User: What is the target, and where does the binder sit?

Expert: The target is a Dabb family protein from Emergencia, possibly a single domain of it. The binder, a nanobody, is modelled against a mostly helical surface. All structures and binding effects here come from computation, with no experimental measurements behind them.

User: Here are the sequences, each numbered sequentially rather than by an antibody scheme.

Target: MLIHYVLFKFKPGTAIDEILHCYQRTYLKMEKLLPEVENISFKENCVNRDSNMDVMITIELKSKKGLNDYLNHPLHLQFISATDDSIQNRISFDHE

Starting nanobody: QVQLQESGGGLVQAGGSLRLSCAASGNIDNIITVGWYRQAPGKERELVASILFTGFPKYADSVKGRFTISRDNAKNTVYLQMNSLKPEDTAVYYCAAPDERYAKGGVYDEGSYAYWGQGTQVTVSS

This is the structural model for those sequences.
């Protein structure tokens, strides 16, 4: 099993409620479409600090191959490209 | 398979407005993105706007503030409202969608789009 974390921070002036809703719906759809995905958790940041990101997504994958399937999935590629103007920062972390 | 059909093109004076429609049919449950592209004579096709299945839009810089993309999920139709039209907007406008099995790039990558309409001509006179 591989655990993939991704955190996003959105640019100032972004309609936060709209983009968080878009992100949540998109990750729910990815969970349904990707057999290598065992679980996706979506969590909104709840503490106002400059060092905090806005949202954390945790993706439980059956294997490292599943990470490749996720990263290269058409929904993921289209979604990231379609929302890139709103993203200030993105970081990730993986562990077994 | 997905079929896309554009409508709403025509001739309009500079400063005018048009509304394009892209009706989708077939296996539409897997349409994750719809994009509007345009191609002027002698130029490459370029992305004008895209809309995710969530309703989230993206625009080319050249049309921001003038064009609005939207979707009506009940009608399976994506619209492009084009205001303050300029002669430079003259082009054939195509709607396009990726195939979820085969798309290999983002919304700017024309090669990601498997399904294309036949196009609708927009002509803006000065």
């Amino acid at each position: 099993m591989l655990i993939h974390y991704v955190l996003f921070k959105f640019k100032p002036g972004t309609a936060i409620d709209e983009i968080l809703h878009c992100y949540q719906r998109t990750y729910l759809k990815m969970e349904k479409l990707l057999p290598e995905v065992e679980n996706i958790s979506f969590k909104e940041n709840c503490v106002n600090r400059d060092s905090n990101m806005d949202v954390m997504i945790t993706i439980e994958l059956k294997s490292k191959k599943g990470l490749n399937d996720y990263l290269n999935h058409p929904l993921h590629l289209q979604f990231i490209s379609a929302t890139d103007d709103s993203i200030q920062n993105r970081i990730s972390f993986d562990h077994e | 398979q997905v079929q896309l059909q554009e409508s709403g093109g025509g001739l309009v004076q500079a400063g005018g407005s048009l509304r394009l429609s892209c009706a989708a049919s077939g296996n539409i449950d897997n349409i994750i993105t719809v994009g509007w592209y345009r191609q002027a004579p002698g130029k490459e096709r370029e992305l004008v706007a895209s809309i995710l299945f969530t309703g989230f839009p993206k625009y080319a810089d050249s049309v921001k503030g003038r064009f609005t993309i939207s979707r009506d999920n009940a009608k399976n139709t994506v619209y492009l409202q084009m205001n303050s039209l300029k002669p430079e907007d003259t082009a054939v406008y195509y709607c396009a969608a990726p195939d979820e099995r085969y798309a290999k790039g983002g919304v700017y990558d024309e090669g990601s789009y498997a399904y294309w309409g036949q196009g609708t001509q927009v002509t803006v006179s000065s």

Which residues form the site?

Expert: Mainly the target's helical stretches from E18 to L33 and from P74 to S86. The starting nanobody, our first lead, reaches them with all three CDR loops.

User: What does G106R do in the nanobody's CDR3?

Expert: Predicted binding is sharply reduced. The backbone of G106 hydrogen-bonds to target Q78, whereas the mutant has no reliable docked structure. Arginine may not fit so close to the helix, or the loop may need glycine's flexibility.

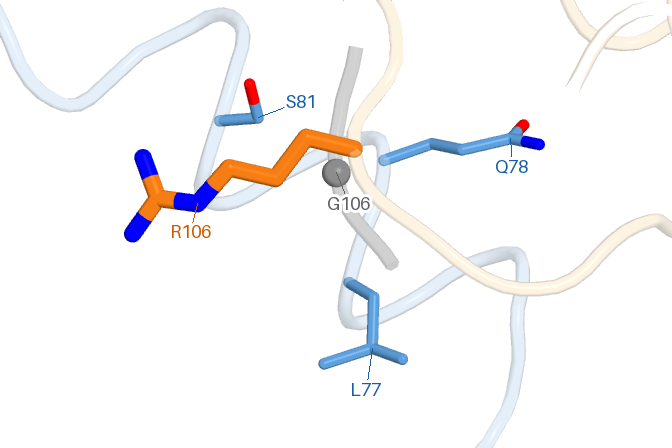
G106R near target L77, Q78 and S81, with the old side chain gray, the new one orange and target residues blue. Dashes in these pictures mark polar contacts in a single prediction; the text goes by what most predictions agree on, which may be fewer bonds.

User: What about D29T in CDR1 with F56N in CDR2?

Expert: This mutant is a much poorer predicted binder, and its placement is uncertain. D29 only grazes target K29, but F56 lies against target I19, C22 and T83. Small, polar asparagine would plausibly cover that patch badly, though either mutation could be responsible.

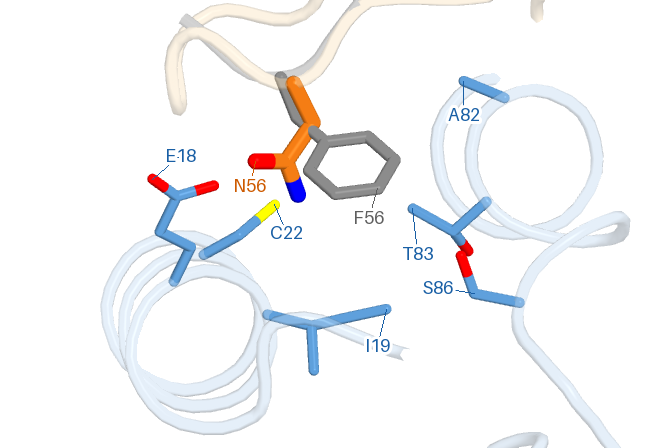
F56N overlaid on the lead's pose, near target I19, C22 and T83.

User: And L52G in CDR2?

Expert: Predicted affinity falls steeply. L52 rests on target F79 and A82, and no dependable binding mode emerges without it. Removing the side chain probably leaves a hydrophobic gap.

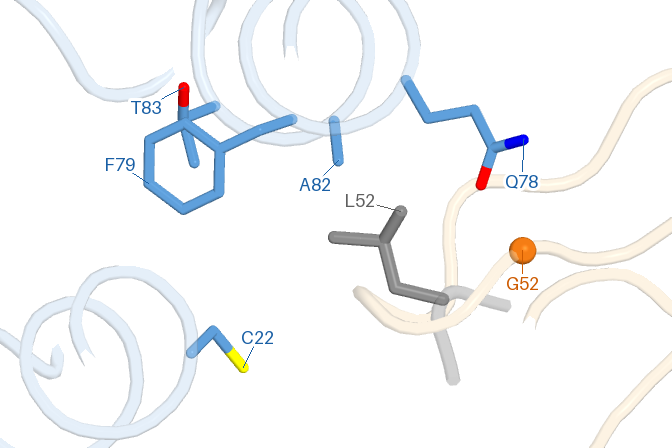
L52G beside target F79 and A82.

User: How does I32T, F56I and D99L fare, with one mutation in each CDR?

Expert: The trio is predicted to destabilize the complex greatly, leaving its geometry unresolved. In the lead, I32 contacts target P74, L75 and Q78, while D99 has no lasting contact. Shrinking both I32 and F56 may cost nonpolar packing, but the effects cannot be separated.

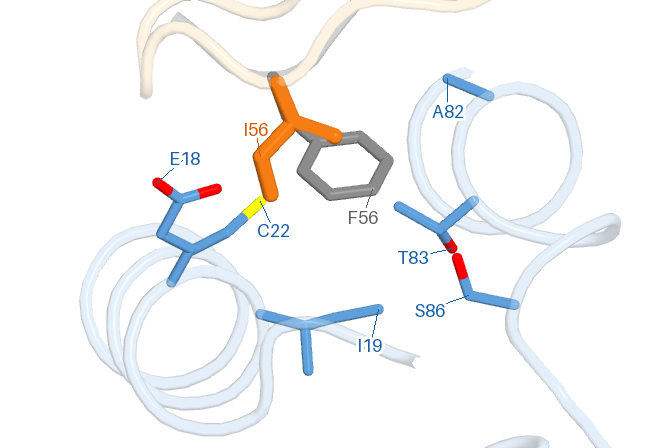
F56I superimposed on the lead's pose, near target I19, C22 and T83.

User: What happens with I32Y, L52Y and T54I?

Expert: Predicted affinity is far lower, with no trustworthy pose. T54 normally touches target C22 and makes a backbone hydrogen bond to R25. All three mutations add bulk at the interface, so crowding is possible, but no single culprit is identified.

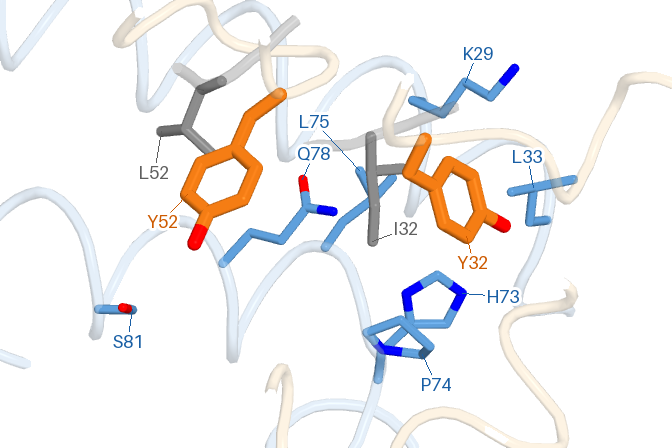
I32Y and L52Y with target K29, P74, L75 and Q78.

User: And I32L alone?

Expert: Predicted binding is heavily reduced, and the mutant cannot be placed with confidence. Leucine is as hydrophobic as isoleucine but branches differently, which suggests that shape matters against target P74, L75 and Q78.

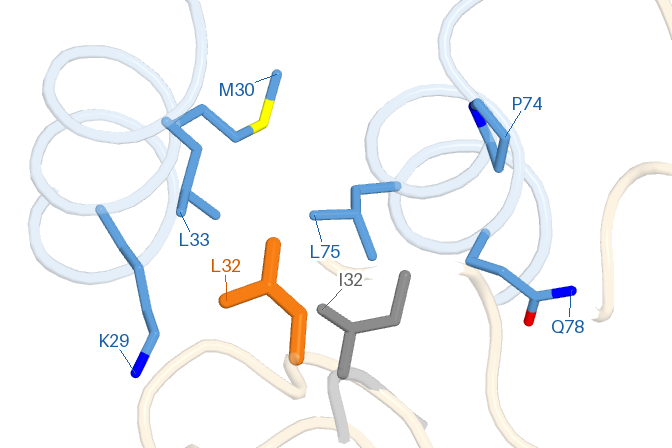
I32L near target P74, L75 and Q78.

User: What does A103D do in CDR3?

Expert: It makes a far poorer predicted binder, without a settled orientation. The methyl of A103 sits against target P74, whose nonpolar ring may be a poor neighbour for a larger, charged group.

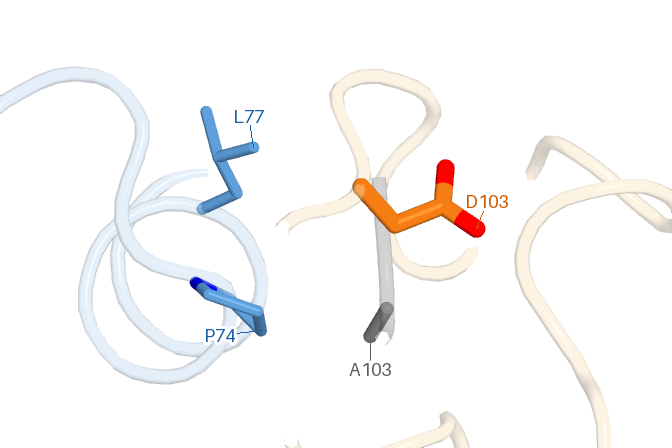
A103D beside target P74 and L77.

User: How about I32V and L52F, with S112G in CDR3?

Expert: Predicted affinity decreases greatly, and no clear arrangement emerges. Valine trims the side chain facing target L75, phenylalanine enlarges the one facing F79, and S112 only brushes Q78 to begin with. The contacts do not reveal which matters.

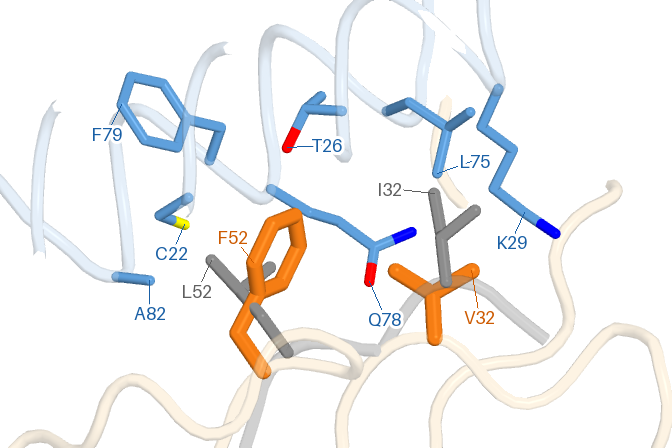
L52F and I32V with target L75, Q78, F79 and A82.

User: What about G105R in CDR3?

Expert: It is predicted to destabilize the complex severely, and the docking becomes unreliable. Like G106, G105 hydrogen-bonds to target Q78 through its backbone. This stretch of loop may have little room for a large side chain.

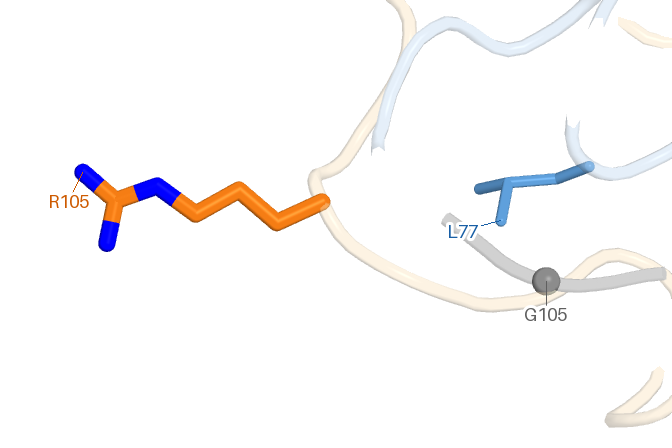
G105R laid over the lead's pose, near target L77.

User: And A103T?

Expert: Predicted binding is strongly reduced, again without a credible pose. Threonine is neutral, so charge alone is unlikely to explain the aspartate result. Added size or polarity beside target P74 would fit both.

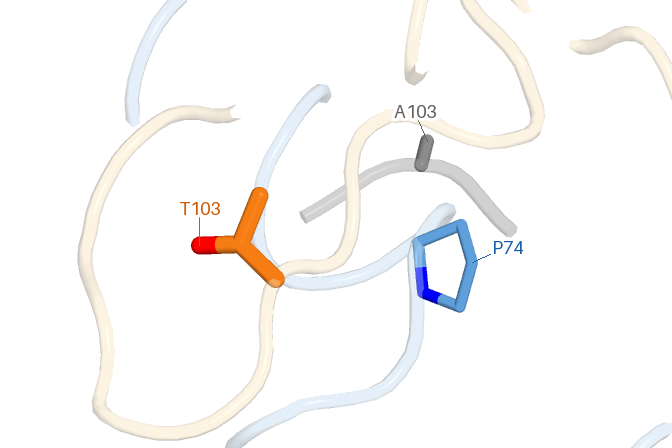
A103T overlaid on the lead's pose, beside target P74.

User: What do L52W and F56Y do, together with E100Y in CDR3?

Expert: Predicted binding is improved, and this mutant becomes the current lead. W52 keeps leucine's contacts with target F79 and A82, extends to T26, L75 and Q78, and hydrogen-bonds to T26. Y56 retains the I19, C22 and T83 patch and adds a hydrogen bond to S86. Y100 settles on target L33, which glutamate hardly reaches. Both CDR2 rings thus pair nonpolar surface with a polar group, though this mutant cannot apportion the credit.

Nearby, the binder's I32 shifts from target Q78 to K29, its T33 loses a hydrogen bond to Q78, and its F53 leaves L75.

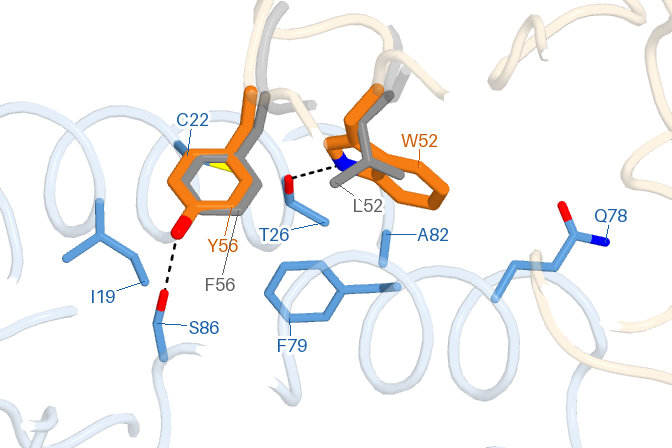
L52W and F56Y with target I19, C22, T26, F79, A82 and S86.

User: What does Y108D in CDR3 do to that lead?

Expert: Predicted affinity increases, so the mutation is carried forward. Tyrosine only skims target S81 and D85, whereas aspartate hydrogen-bonds to S81, and the binder's V107 gains contact with Q78. These gains may outweigh placing a negative charge near target D84.

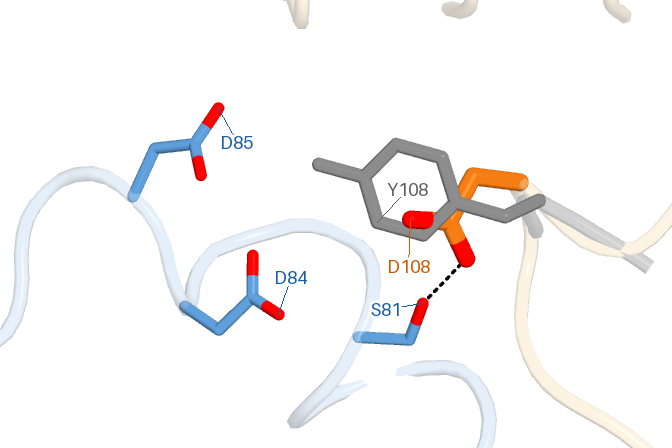
Y108D near target S81, D84 and D85.

User: How about P98H with G105L, both in CDR3?

Expert: The pair gives a much poorer predicted binder than the current lead. H98 keeps proline's contact with target Q78 and adds a hydrogen bond, while position 105 scarcely meets Q78 before or after. Y100 loses a contact with target L75, and D108 moves away from D84. The loop may be distorted, but the contacts hardly explain so large a drop.

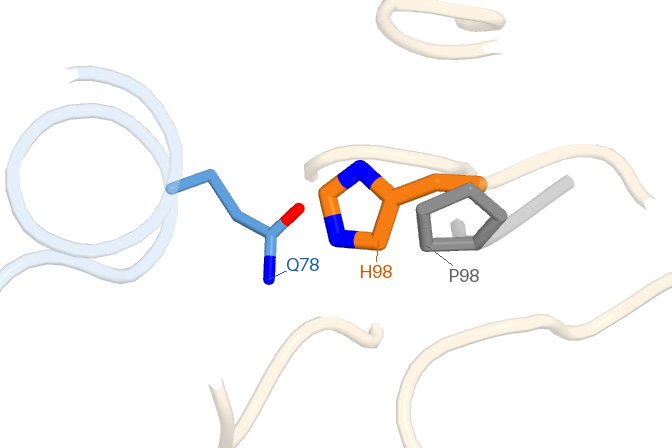
P98H beside target Q78.

User: And W52D, Y56F and A103N?

Expert: Predicted affinity is far lower, and the complex has no well-defined structure. Aspartate replaces the broad tryptophan ring with a charge facing target F79 and A82, phenylalanine lacks the hydroxyl for S86, and asparagine enlarges position 103. Any of them could contribute.

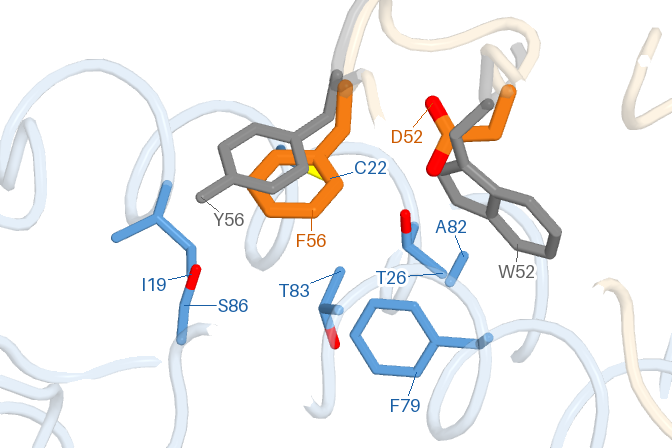
Y56F and W52D superimposed on the lead's pose, near target T26, F79, A82 and S86.

User: What if only W52L is made?

Expert: Predicted binding is reduced. Leucine holds target F79 and A82 but gives up L75, Q78 and T26, including the hydrogen bond. The binder's I32, T33 and F53 regain their earlier contacts, while I32 loses target K29, P98 loses Q78 and Y100 loses L75. This reversal isolates a benefit from tryptophan, which stays.

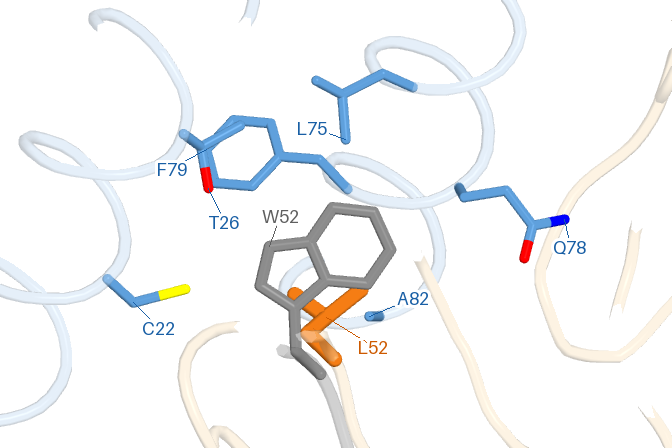
W52L with target T26, L75, Q78, F79 and A82.

User: What about F53L in CDR2?

Expert: Predicted affinity decreases sharply. F53 spans target R25, T26 and K29, whereas leucine touches C22 and R25. D108 also moves away from target D84. A flat ring probably covers T26 and the hydrocarbon stem of K29 better.

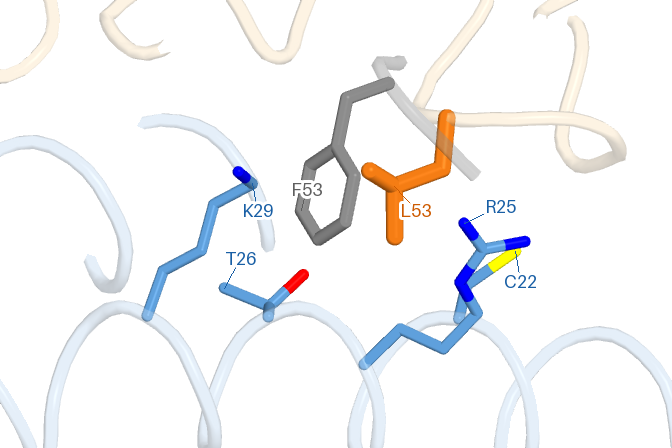
F53L near target C22, R25, T26 and K29.

User: What happens with I32M and P98T?

Expert: Together they are predicted to stabilize the complex, giving a new lead. M32 contacts target K29 and L75, as isoleucine does. T98 keeps proline's contact with Q78 and adds a hydrogen bond. That bond may help, but H98 also forms one in a mutant that fares badly, and neither mutation here is tested alone.

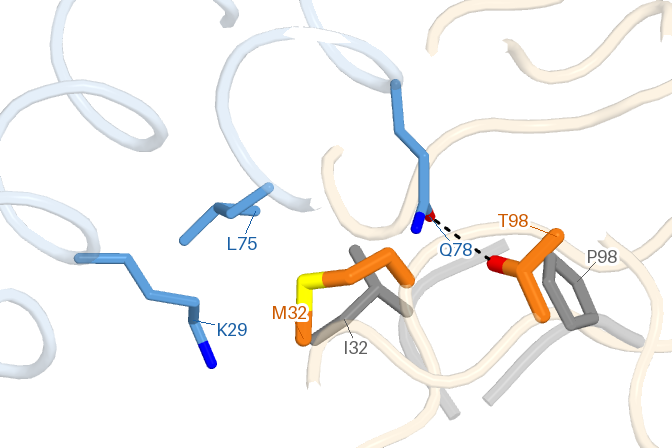
I32M and P98T with target K29, L75 and Q78.

User: Which design is best overall?

Expert: The one carrying I32M, L52W, F56Y, P98T, E100Y and Y108D. Its predicted affinity is far higher than the starting nanobody's, and its interface is modelled with confidence.

Final nanobody: QVQLQESGGGLVQAGGSLRLSCAASGNIDNIMTVGWYRQAPGKERELVASIWFTGYPKYADSVKGRFTISRDNAKNTVYLQMNSLKPEDTAVYYCAATDYRYAKGGVDDEGSYAYWGQGTQVTVSS

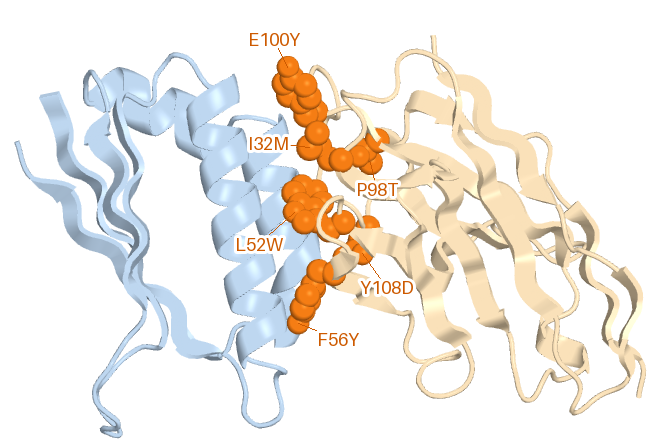
The whole final complex, with the target pale blue, the binder pale orange and side chains that differ from the start as orange spheres.

User: So what does this target want from a binder?

Expert: The predictions favor an aromatic CDR2 spread across the helices. The best-isolated preferences are tryptophan at 52, reaching target T26, L75, Q78, F79 and A82, and phenylalanine at 53, over T26 and K29. Tyrosine at 56 covers I19, C22 and T83 and bonds to S86, while the binder's K58 forms a salt bridge with D84.

Around that core, the best design places methionine at 32 against target K29 and L75, threonine at 98 against Q78, and tyrosine at 100 against L33, H73 and L75, although each arrives with other mutations. V107 lies along Q78, S81 and A82. Aspartate is favored over tyrosine at 108, though its bond to S81 is absent from the final model and its charge remains near D84.

The predictions argue against shrinking 52 or 53, adding size or polarity at A103, and putting arginine at G105 or G106. Position 32 also calls for care, since even leucine sharply reduces predicted binding in the starting nanobody.